# Mutating a nanobody against a phage tail protein

The target is a phage tail protein from the Pseudomonas syringae group, possibly a single domain of it.

Target sequence: MTNEIVKTETLPSIVELQYEVALQAPDVRAALFDCEGAQARRDSISRKLCSGSTAVTVRDLERWEKALSDAKKVLMQISPILERHPICASVVAHS

Starting nanobody, numbered sequentially rather than by an antibody scheme: QVQLQESGGGLVQAGGSLRLSCKASGIIFSRLILTWYRQAPGKERELVALILSTGYTDTVDSVKGRFTISRDNVQNTVYLEMNNLKPEDTAVYYCNADDVSLGAEYWGQGTQVTVSS

The predicted pose of the binder on its target:
Amino acid sequence: MTNEIVKTETLPSIVELQYEVALQAPDVRAALFDCEGAQARRDSISRKLCSGSTAVTVRDLERWEKALSDAKKVLMQISPILERHPICASVVAHS
Amino acid sequence: QVQLQESGGGLVQAGGSLRLSCKASGIIFSRLILTWYRQAPGKERELVALILSTGYTDTVDSVKGRFTISRDNVQNTVYLEMNNLKPEDTAVYYCNADDVSLGAEYWGQGTQVTVSS
Repeated sequence: MTNEIVKTETLPSIVELQYEVALQAPDVRAALFDCEGAQARRDSISRKLCSGSTAVTVRDLERWEKALSDAKKVLMQISPILERHPICASVVAHS
Repeated sequence: QVQLQESGGGLVQAGGSLRLSCKASGIIFSRLILTWYRQAPGKERELVALILSTGYTDTVDSVKGRFTISRDNVQNTVYLEMNNLKPEDTAVYYCNADDVSLGAEYWGQGTQVTVSS
């Protein structure tokens, strides 16, 4: 029974290691927060519109959809390896 | 305990400039998405400019090229630099912050900008 092998039972590939390193970079973390925040704002506005609120407009929704799109572009410019990261993936666009 | 405090409003002649500030306290500033809104008397509040934590900005067409939004994560402050002001820019300007991790939205009390012709 050796302790050294337990940690390396399945070694990550170089791509997986590069992915994990990328997640720690401050500019990547900022871009990920922007993806999450723009998505959260878009989703909040969508729910308010669906519930009949007059405090938000379709133009507000469109601006935040554009902000989300641009946040994803920034993330891809900084670290293309994160394209498949679930944090930036839209969960379901249907309400 | 979260506080957003706007400052820098006032009375200015058309063609003049102002810089609005909004200082945040009681919250982690670096994860905030920040927005300026304005509301003229008898009108609906409207979005003016937004800034993401990475520095992405967007401004509405009516102020594009005249207003610039920026942020200072050391001073926990968002700015709206307003140039070539026009009487139609007269409004109460509000700072808005959205905290991604809490799903919470915060508003300042507003600062009055009055542009005389």

Every structure and every effect on binding described here is computed rather than measured.

## 1. What do I33->V, T35->S and V100->T do together?

Predicted binding is weaker, so the starting nanobody remains the template, the design each new variant builds on. Its I33 rests against target G37 and W64, T35 grazes target R41 and W64, and V100 covers target E36 and G37. The variant cannot be placed reliably, but all three mutations remove nonpolar surface, which may loosen the fit.

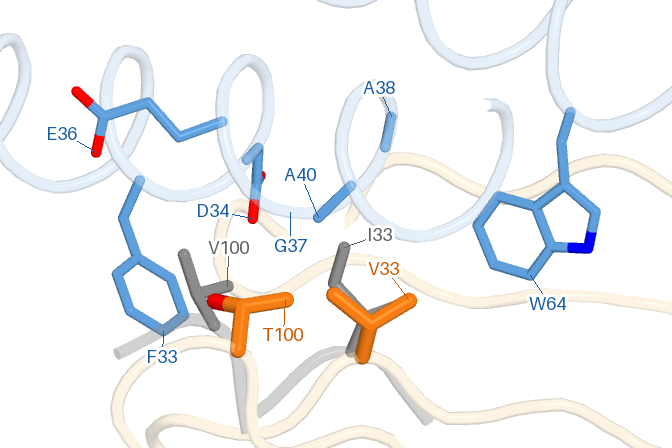
I33->V and V100->T near target E36, G37 and W64, with old side chains gray, new ones orange and target residues blue. Here and below, any dashes link polar atoms that lie close in one sampled model; a bond that most other predictions lack is treated as absent in the text.

## 2. How about T35->K, L52->K and N96->D?

This variant is predicted to bind far more weakly. In the template, L52 lies against target D34 and N96 hydrogen-bonds to target R41. Opposite charges might seem to suit those partners, yet no dependable complex emerges. Stripping water from three new charges may cost more than pairing repays.

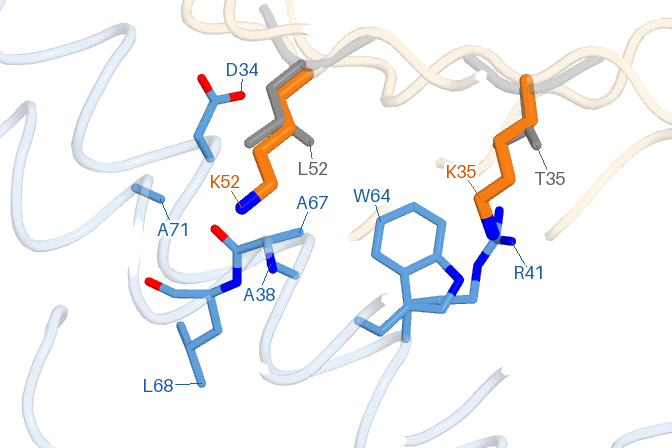
L52->K and T35->K overlaid on the template's pose, near target D34, R41 and W64.

## 3. What happens with D58->V?

Predicted binding is much weaker. Binder D58, in CDR2, forms a salt bridge with target R63. The variant's placement is uncertain, but valine cannot pair with a charge, so losing that bridge is the likely cause.

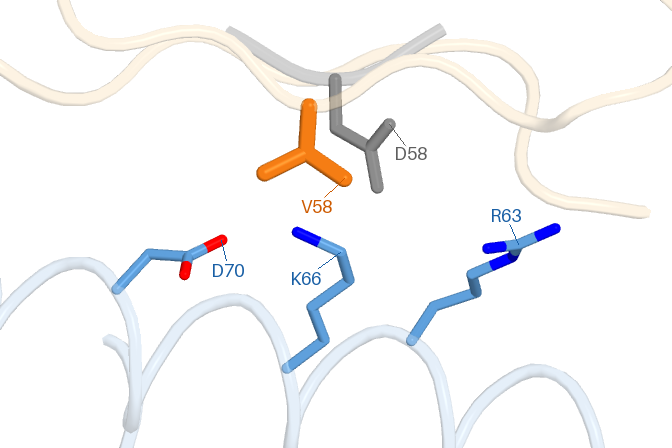
D58->V beside target R63, K66 and D70.

## 4. How do L52->G, D58->L and D98->G fare?

They underperform badly in silico, and the binding geometry is unresolved. The binder gives up the leucine that meets target D34 and the acids that pair with target R63 and R41. Any of these losses could contribute.

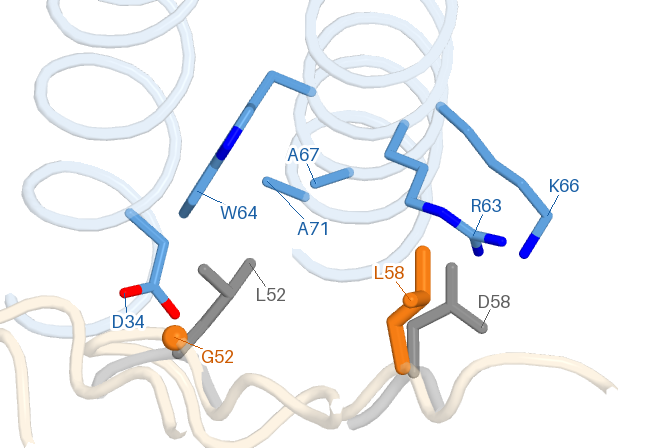
D58->L and L52->G laid onto the template's pose, near target D34, R63 and W64.

## 5. What does Y56->D do?

Predicted binding is essentially unchanged, and the template keeps Y56. This CDR2 tyrosine hydrogen-bonds to target K66 and D70 and lies on A67 and D70, whereas aspartate only brushes target V74. New packing elsewhere may compensate: binder I33 reaches target D34 and A38, and binder L52 reaches target A71.

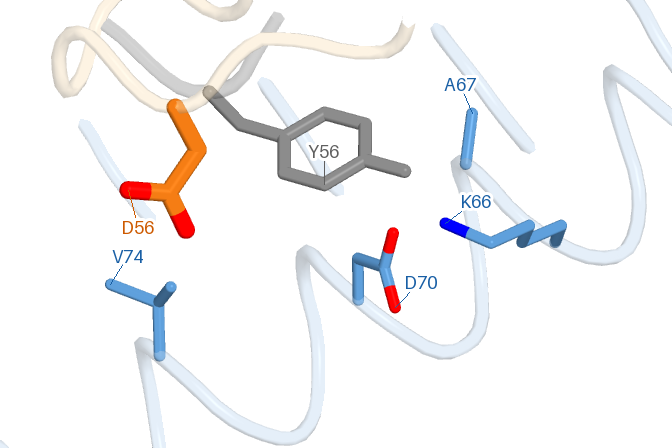
Y56->D with target K66, A67, D70 and V74.

## 6. What if Y56->D comes with D58->S and D98->I?

The combination is predicted to bind much more weakly and yields no trustworthy structure. Since Y56->D alone is neutral, suspicion falls on the other two mutations, which remove the acids facing target R63 and R41.

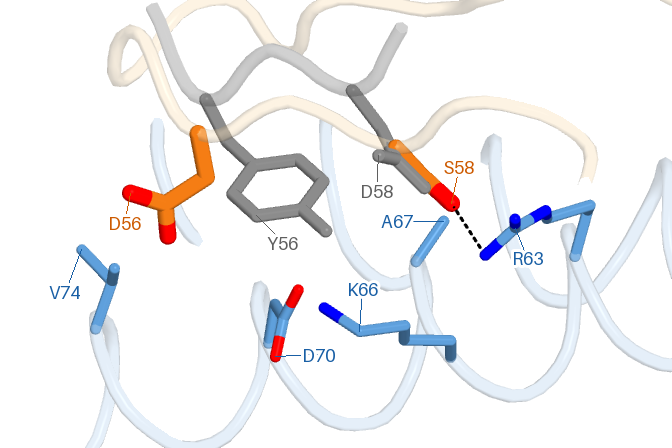
Y56->D and D58->S near target R63, K66 and D70.

## 7. How does T54->D play out?

Predicted binding is far weaker. Binder T54, in CDR2, nestles against target A30, A31 and D34, hydrogen-bonding to D34 through both backbone and side chain. The new contacts are uncertain, but an aspartate here would probably be repelled by that acid.

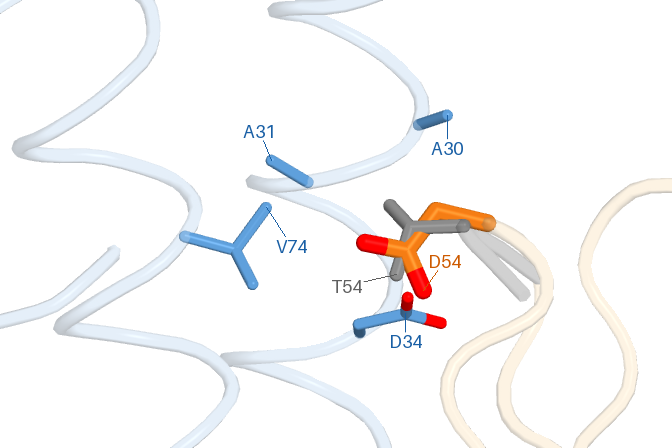
T54->D superimposed on the template's pose, beside target A30, A31 and D34.

## 8. What comes of L52->K, S53->W and T59->D?

The variant underperforms by a wide margin in silico and cannot be positioned with confidence. Binder S53 normally hydrogen-bonds to target D34 and the backbone of A30, with L52 alongside, while binder T59 only skims target R63. Tryptophan may be too bulky for the serine's niche, though the two new charges could also be responsible.

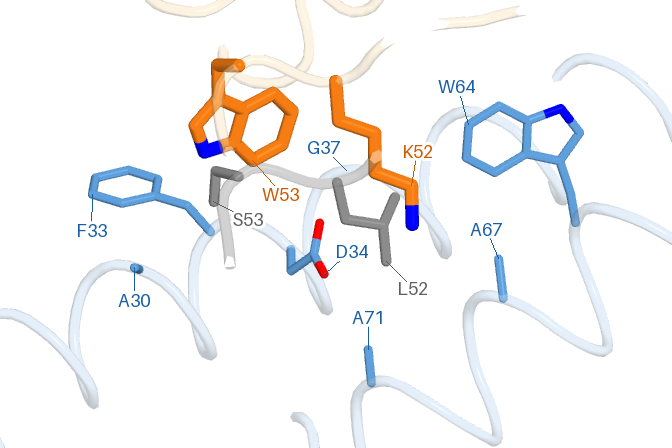
L52->K and S53->W near target A30, F33, D34 and W64.

## 9. What about D58->P?

It is predicted to bind far more weakly, with no reliable pose. Proline may strain the backbone, but the simpler inference is that, like valine, it leaves target R63 without its salt bridge to this position.

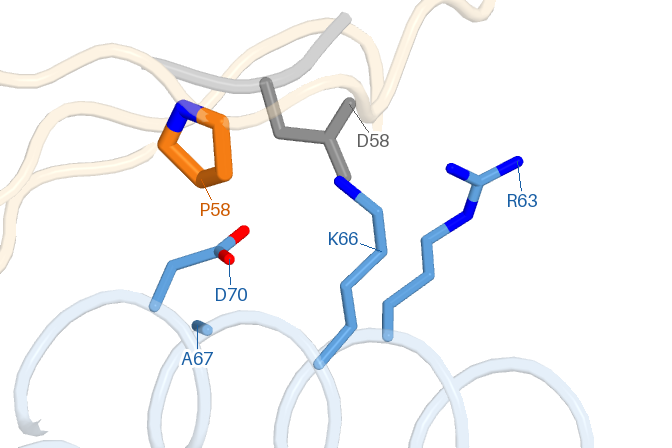
D58->P laid over the template's pose, near target R63 and K66.

## 10. Where do L50->D, L52->F and E105->Y lead?

Predicted binding is weaker. In the template, L50 sits on target W64, L52 touches target D34, and E105 pairs with target K48. The new arrangement is unclear. A charge against the tryptophan ring, a bulkier neighbor and a lost salt bridge are all plausible costs.

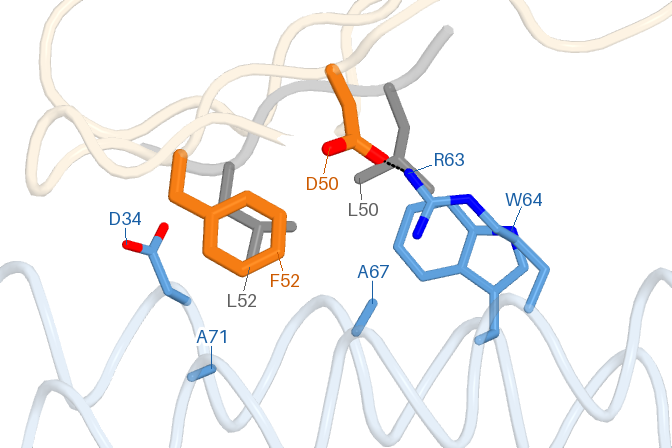
L52->F and L50->D around target D34, W64 and A67.

## 11. What is the effect of D98->E?

Predicted binding is much stronger, and this variant becomes the template. The CDR3 acid keeps its packing and salt bridge with target R41 and now also touches target G37, while binder I33 gains contact with target D34. Glutamate's extra methylene probably lets the same charge meet the arginine in a more comfortable geometry.

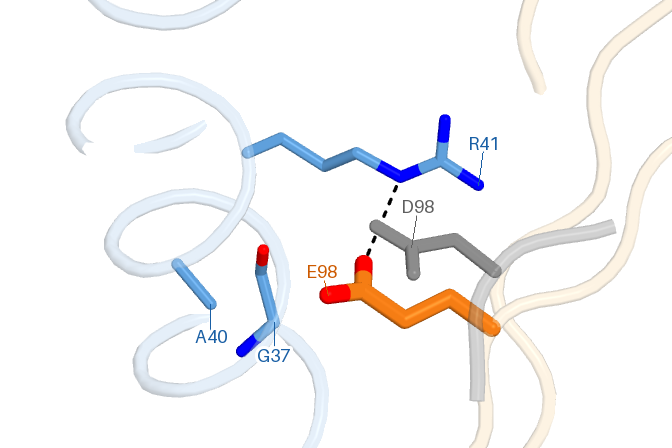
D98->E beside target G37, A40 and R41.

## 12. How does the new template respond to D58->G?

The variant is predicted to bind much more weakly, and its pose is uncertain. Glycine has no side chain to offer target R63, and binder E98 apparently cannot make up for the missing bridge.

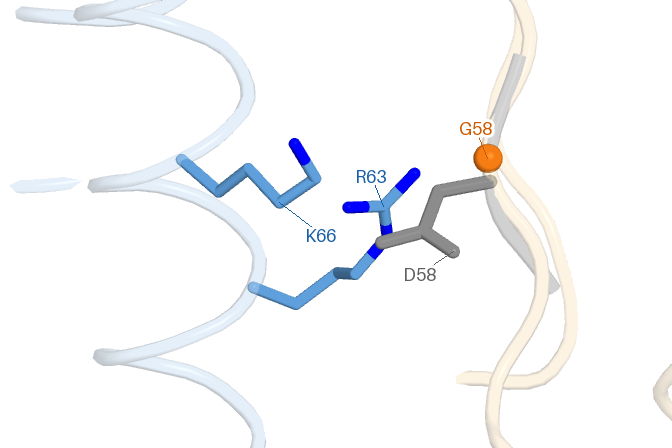
D58->G next to target R63 and K66.

## 13. What do T54->K, T57->S and L102->I bring?

They outperform the template in silico, and all three are carried forward. Binder K54 loses threonine's side-chain hydrogen bond to target D34 and its contact with A30, but keeps the backbone bond, still touches A31 and reaches V74. Its positive charge may also suit the nearby acid.

Elsewhere, binder I33 picks up target A38 and binder T35 settles on target W64, while E98 leaves target G37. Binder positions 57 and 102 make no consistent contact before or after, but no variant separates their contribution from the lysine's.

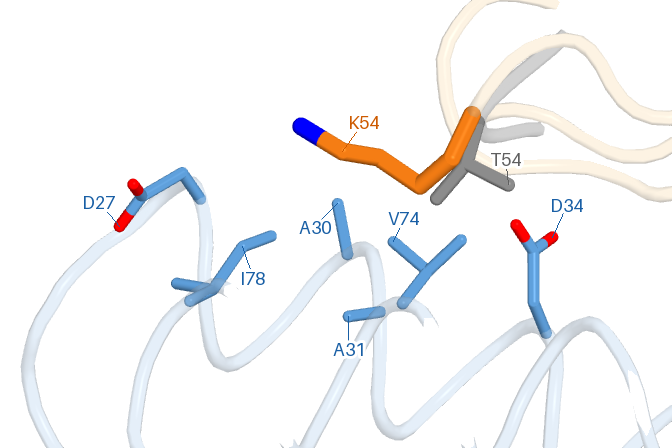
T54->K among target A30, A31, D34 and V74.

## 14. What follows from T35->G, S53->E and K54->R?

Predicted binding is far weaker, with no credible model of the complex. Glycine removes the side chain resting on target W64, and glutamate puts a negative charge where serine hydrogen-bonds to target D34. Either could hurt, and the effect of arginine near target A31 and V74 cannot be separated out.

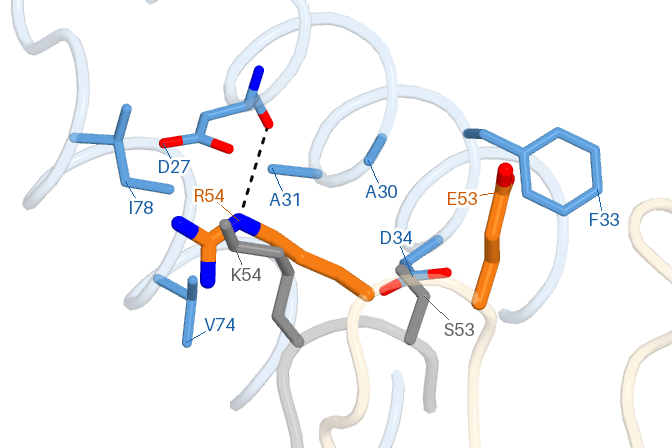
K54->R and S53->E near target A30, A31, D34 and V74.

## 15. How does L32->I compare?

It is predicted to bind more weakly. Both versions of this CDR1 residue merely graze target F33, so direct contact does not explain the result. Isoleucine's branching near the backbone may shift the loop: binder I33, T35 and S101 lose their contacts with target A38, W64 and F33, respectively, although binder K54 gains target A30.

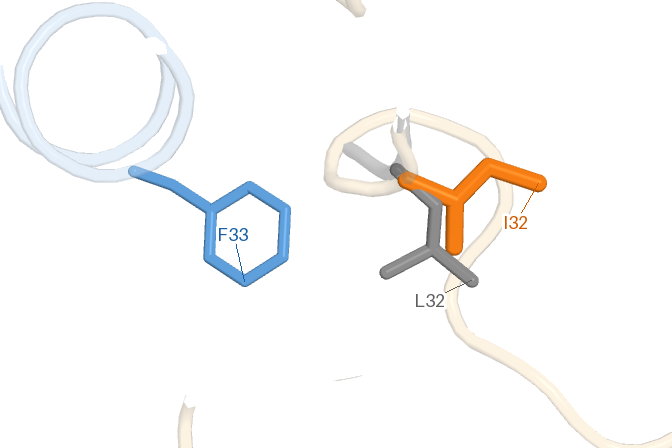
L32->I beside target F33.

## 16. What happens with N96->E, D99->I and S101->N?

These CDR3 mutations underperform in silico. Binder position 96 trades its hydrogen bond to target R41 for a salt bridge, but binder E105 loses its own bridge to that arginine, suggesting that the acids compete. Positions 99 and 101 lose touch with target F33. Binder I33 also leaves target A38, while K54 gains target A30.

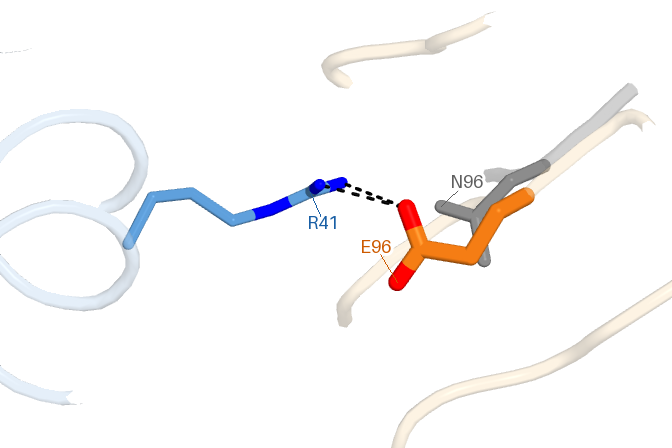
N96->E facing target R41.

## 17. How do I33->L, K54->R and N96->Q turn out?

Predicted binding is much weaker. Binder L33 keeps target G37 and W64 but loses D34 and A38. Binder R54 exchanges target V74 for A30, and Q96 still hydrogen-bonds to target R41.

Farther off, binder E44, V100 and S101 lose packing against target A55, E36 and F33, although E105 gains a salt bridge to target K48. The pattern suggests a poorer overall fit, which cannot be pinned on one mutation.

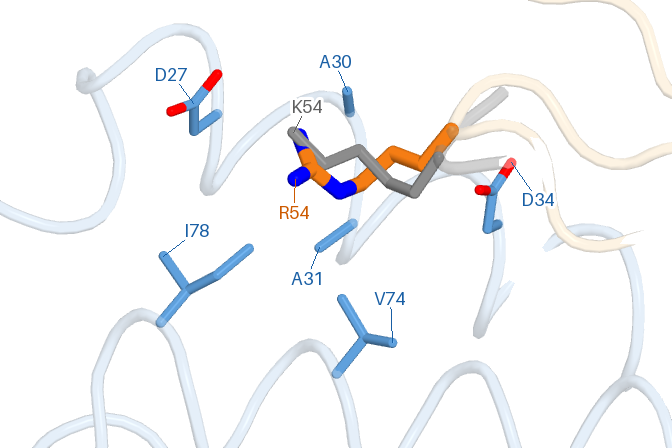
K54->R with target A30, A31, D34 and V74.

## 18. What does R31->W do?

Predicted binding stays about level, so the template keeps R31. This CDR1 arginine already lies against target F33. Tryptophan holds that contact and adds target A30, to no evident benefit.

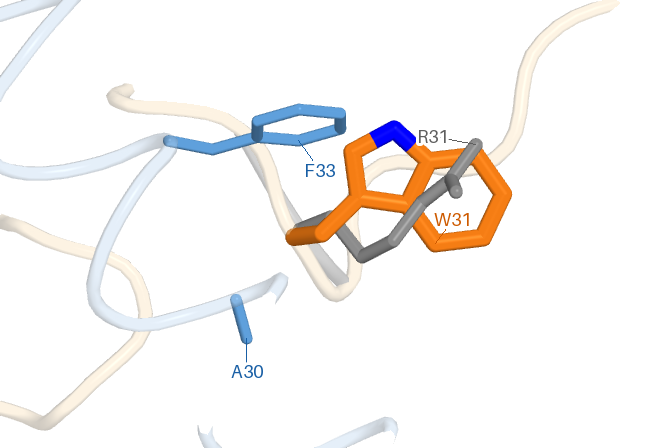
R31->W near target A30 and F33.

## What does this target want from a binder?

The best design overall is variant 13, carrying T54->K, T57->S, D98->E and L102->I. It is predicted to bind far more tightly than the starting nanobody, and its interface is modelled with confidence.

Final sequence: QVQLQESGGGLVQAGGSLRLSCKASGIIFSRLILTWYRQAPGKERELVALILSKGYSDTVDSVKGRFTISRDNVQNTVYLEMNNLKPEDTAVYYCNAEDVSIGAEYWGQGTQVTVSS

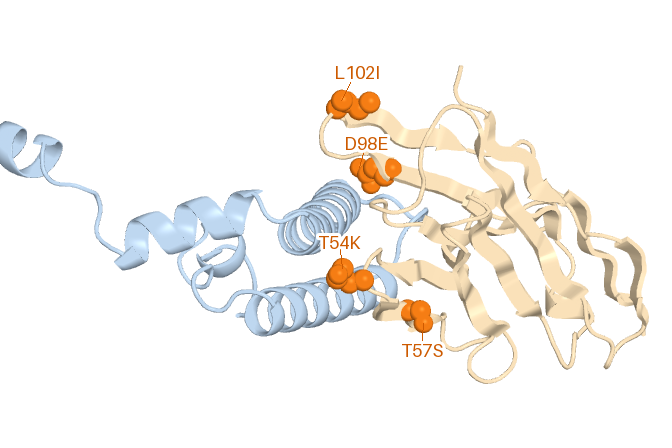
The final complex, with the target pale blue, the binder pale orange and side chains that differ from the start as orange spheres.

The predictions favor well-placed acids opposite two target arginines. Binder D58 pairs with R63, and valine, proline or glycine there each makes predicted binding much weaker. Opposite R41, glutamate is preferred to aspartate at binder position 98, supported by Y37, N96 and E105. Neither variant with an added acid at 96 helps, though both carry other mutations.

Around target D34, the models favor the binder's small, hydrogen-bonding S53 and a lysine or threonine at 54, where aspartate should be avoided. They also favor keeping binder I33, T35 and L50 against target W64, L52 against D34 and A67, and V100 and S101 along the helix bearing F33, E36 and G37. The evidence for S53 and these packing residues comes only from combined mutations.

Binder positions 31 and 56 each tolerate the one substitution tested, while L32 is best retained despite its slight contact. Above all, the predictions argue against removing the acids that meet the arginines, and they suggest caution about putting charges into the packed center of the interface.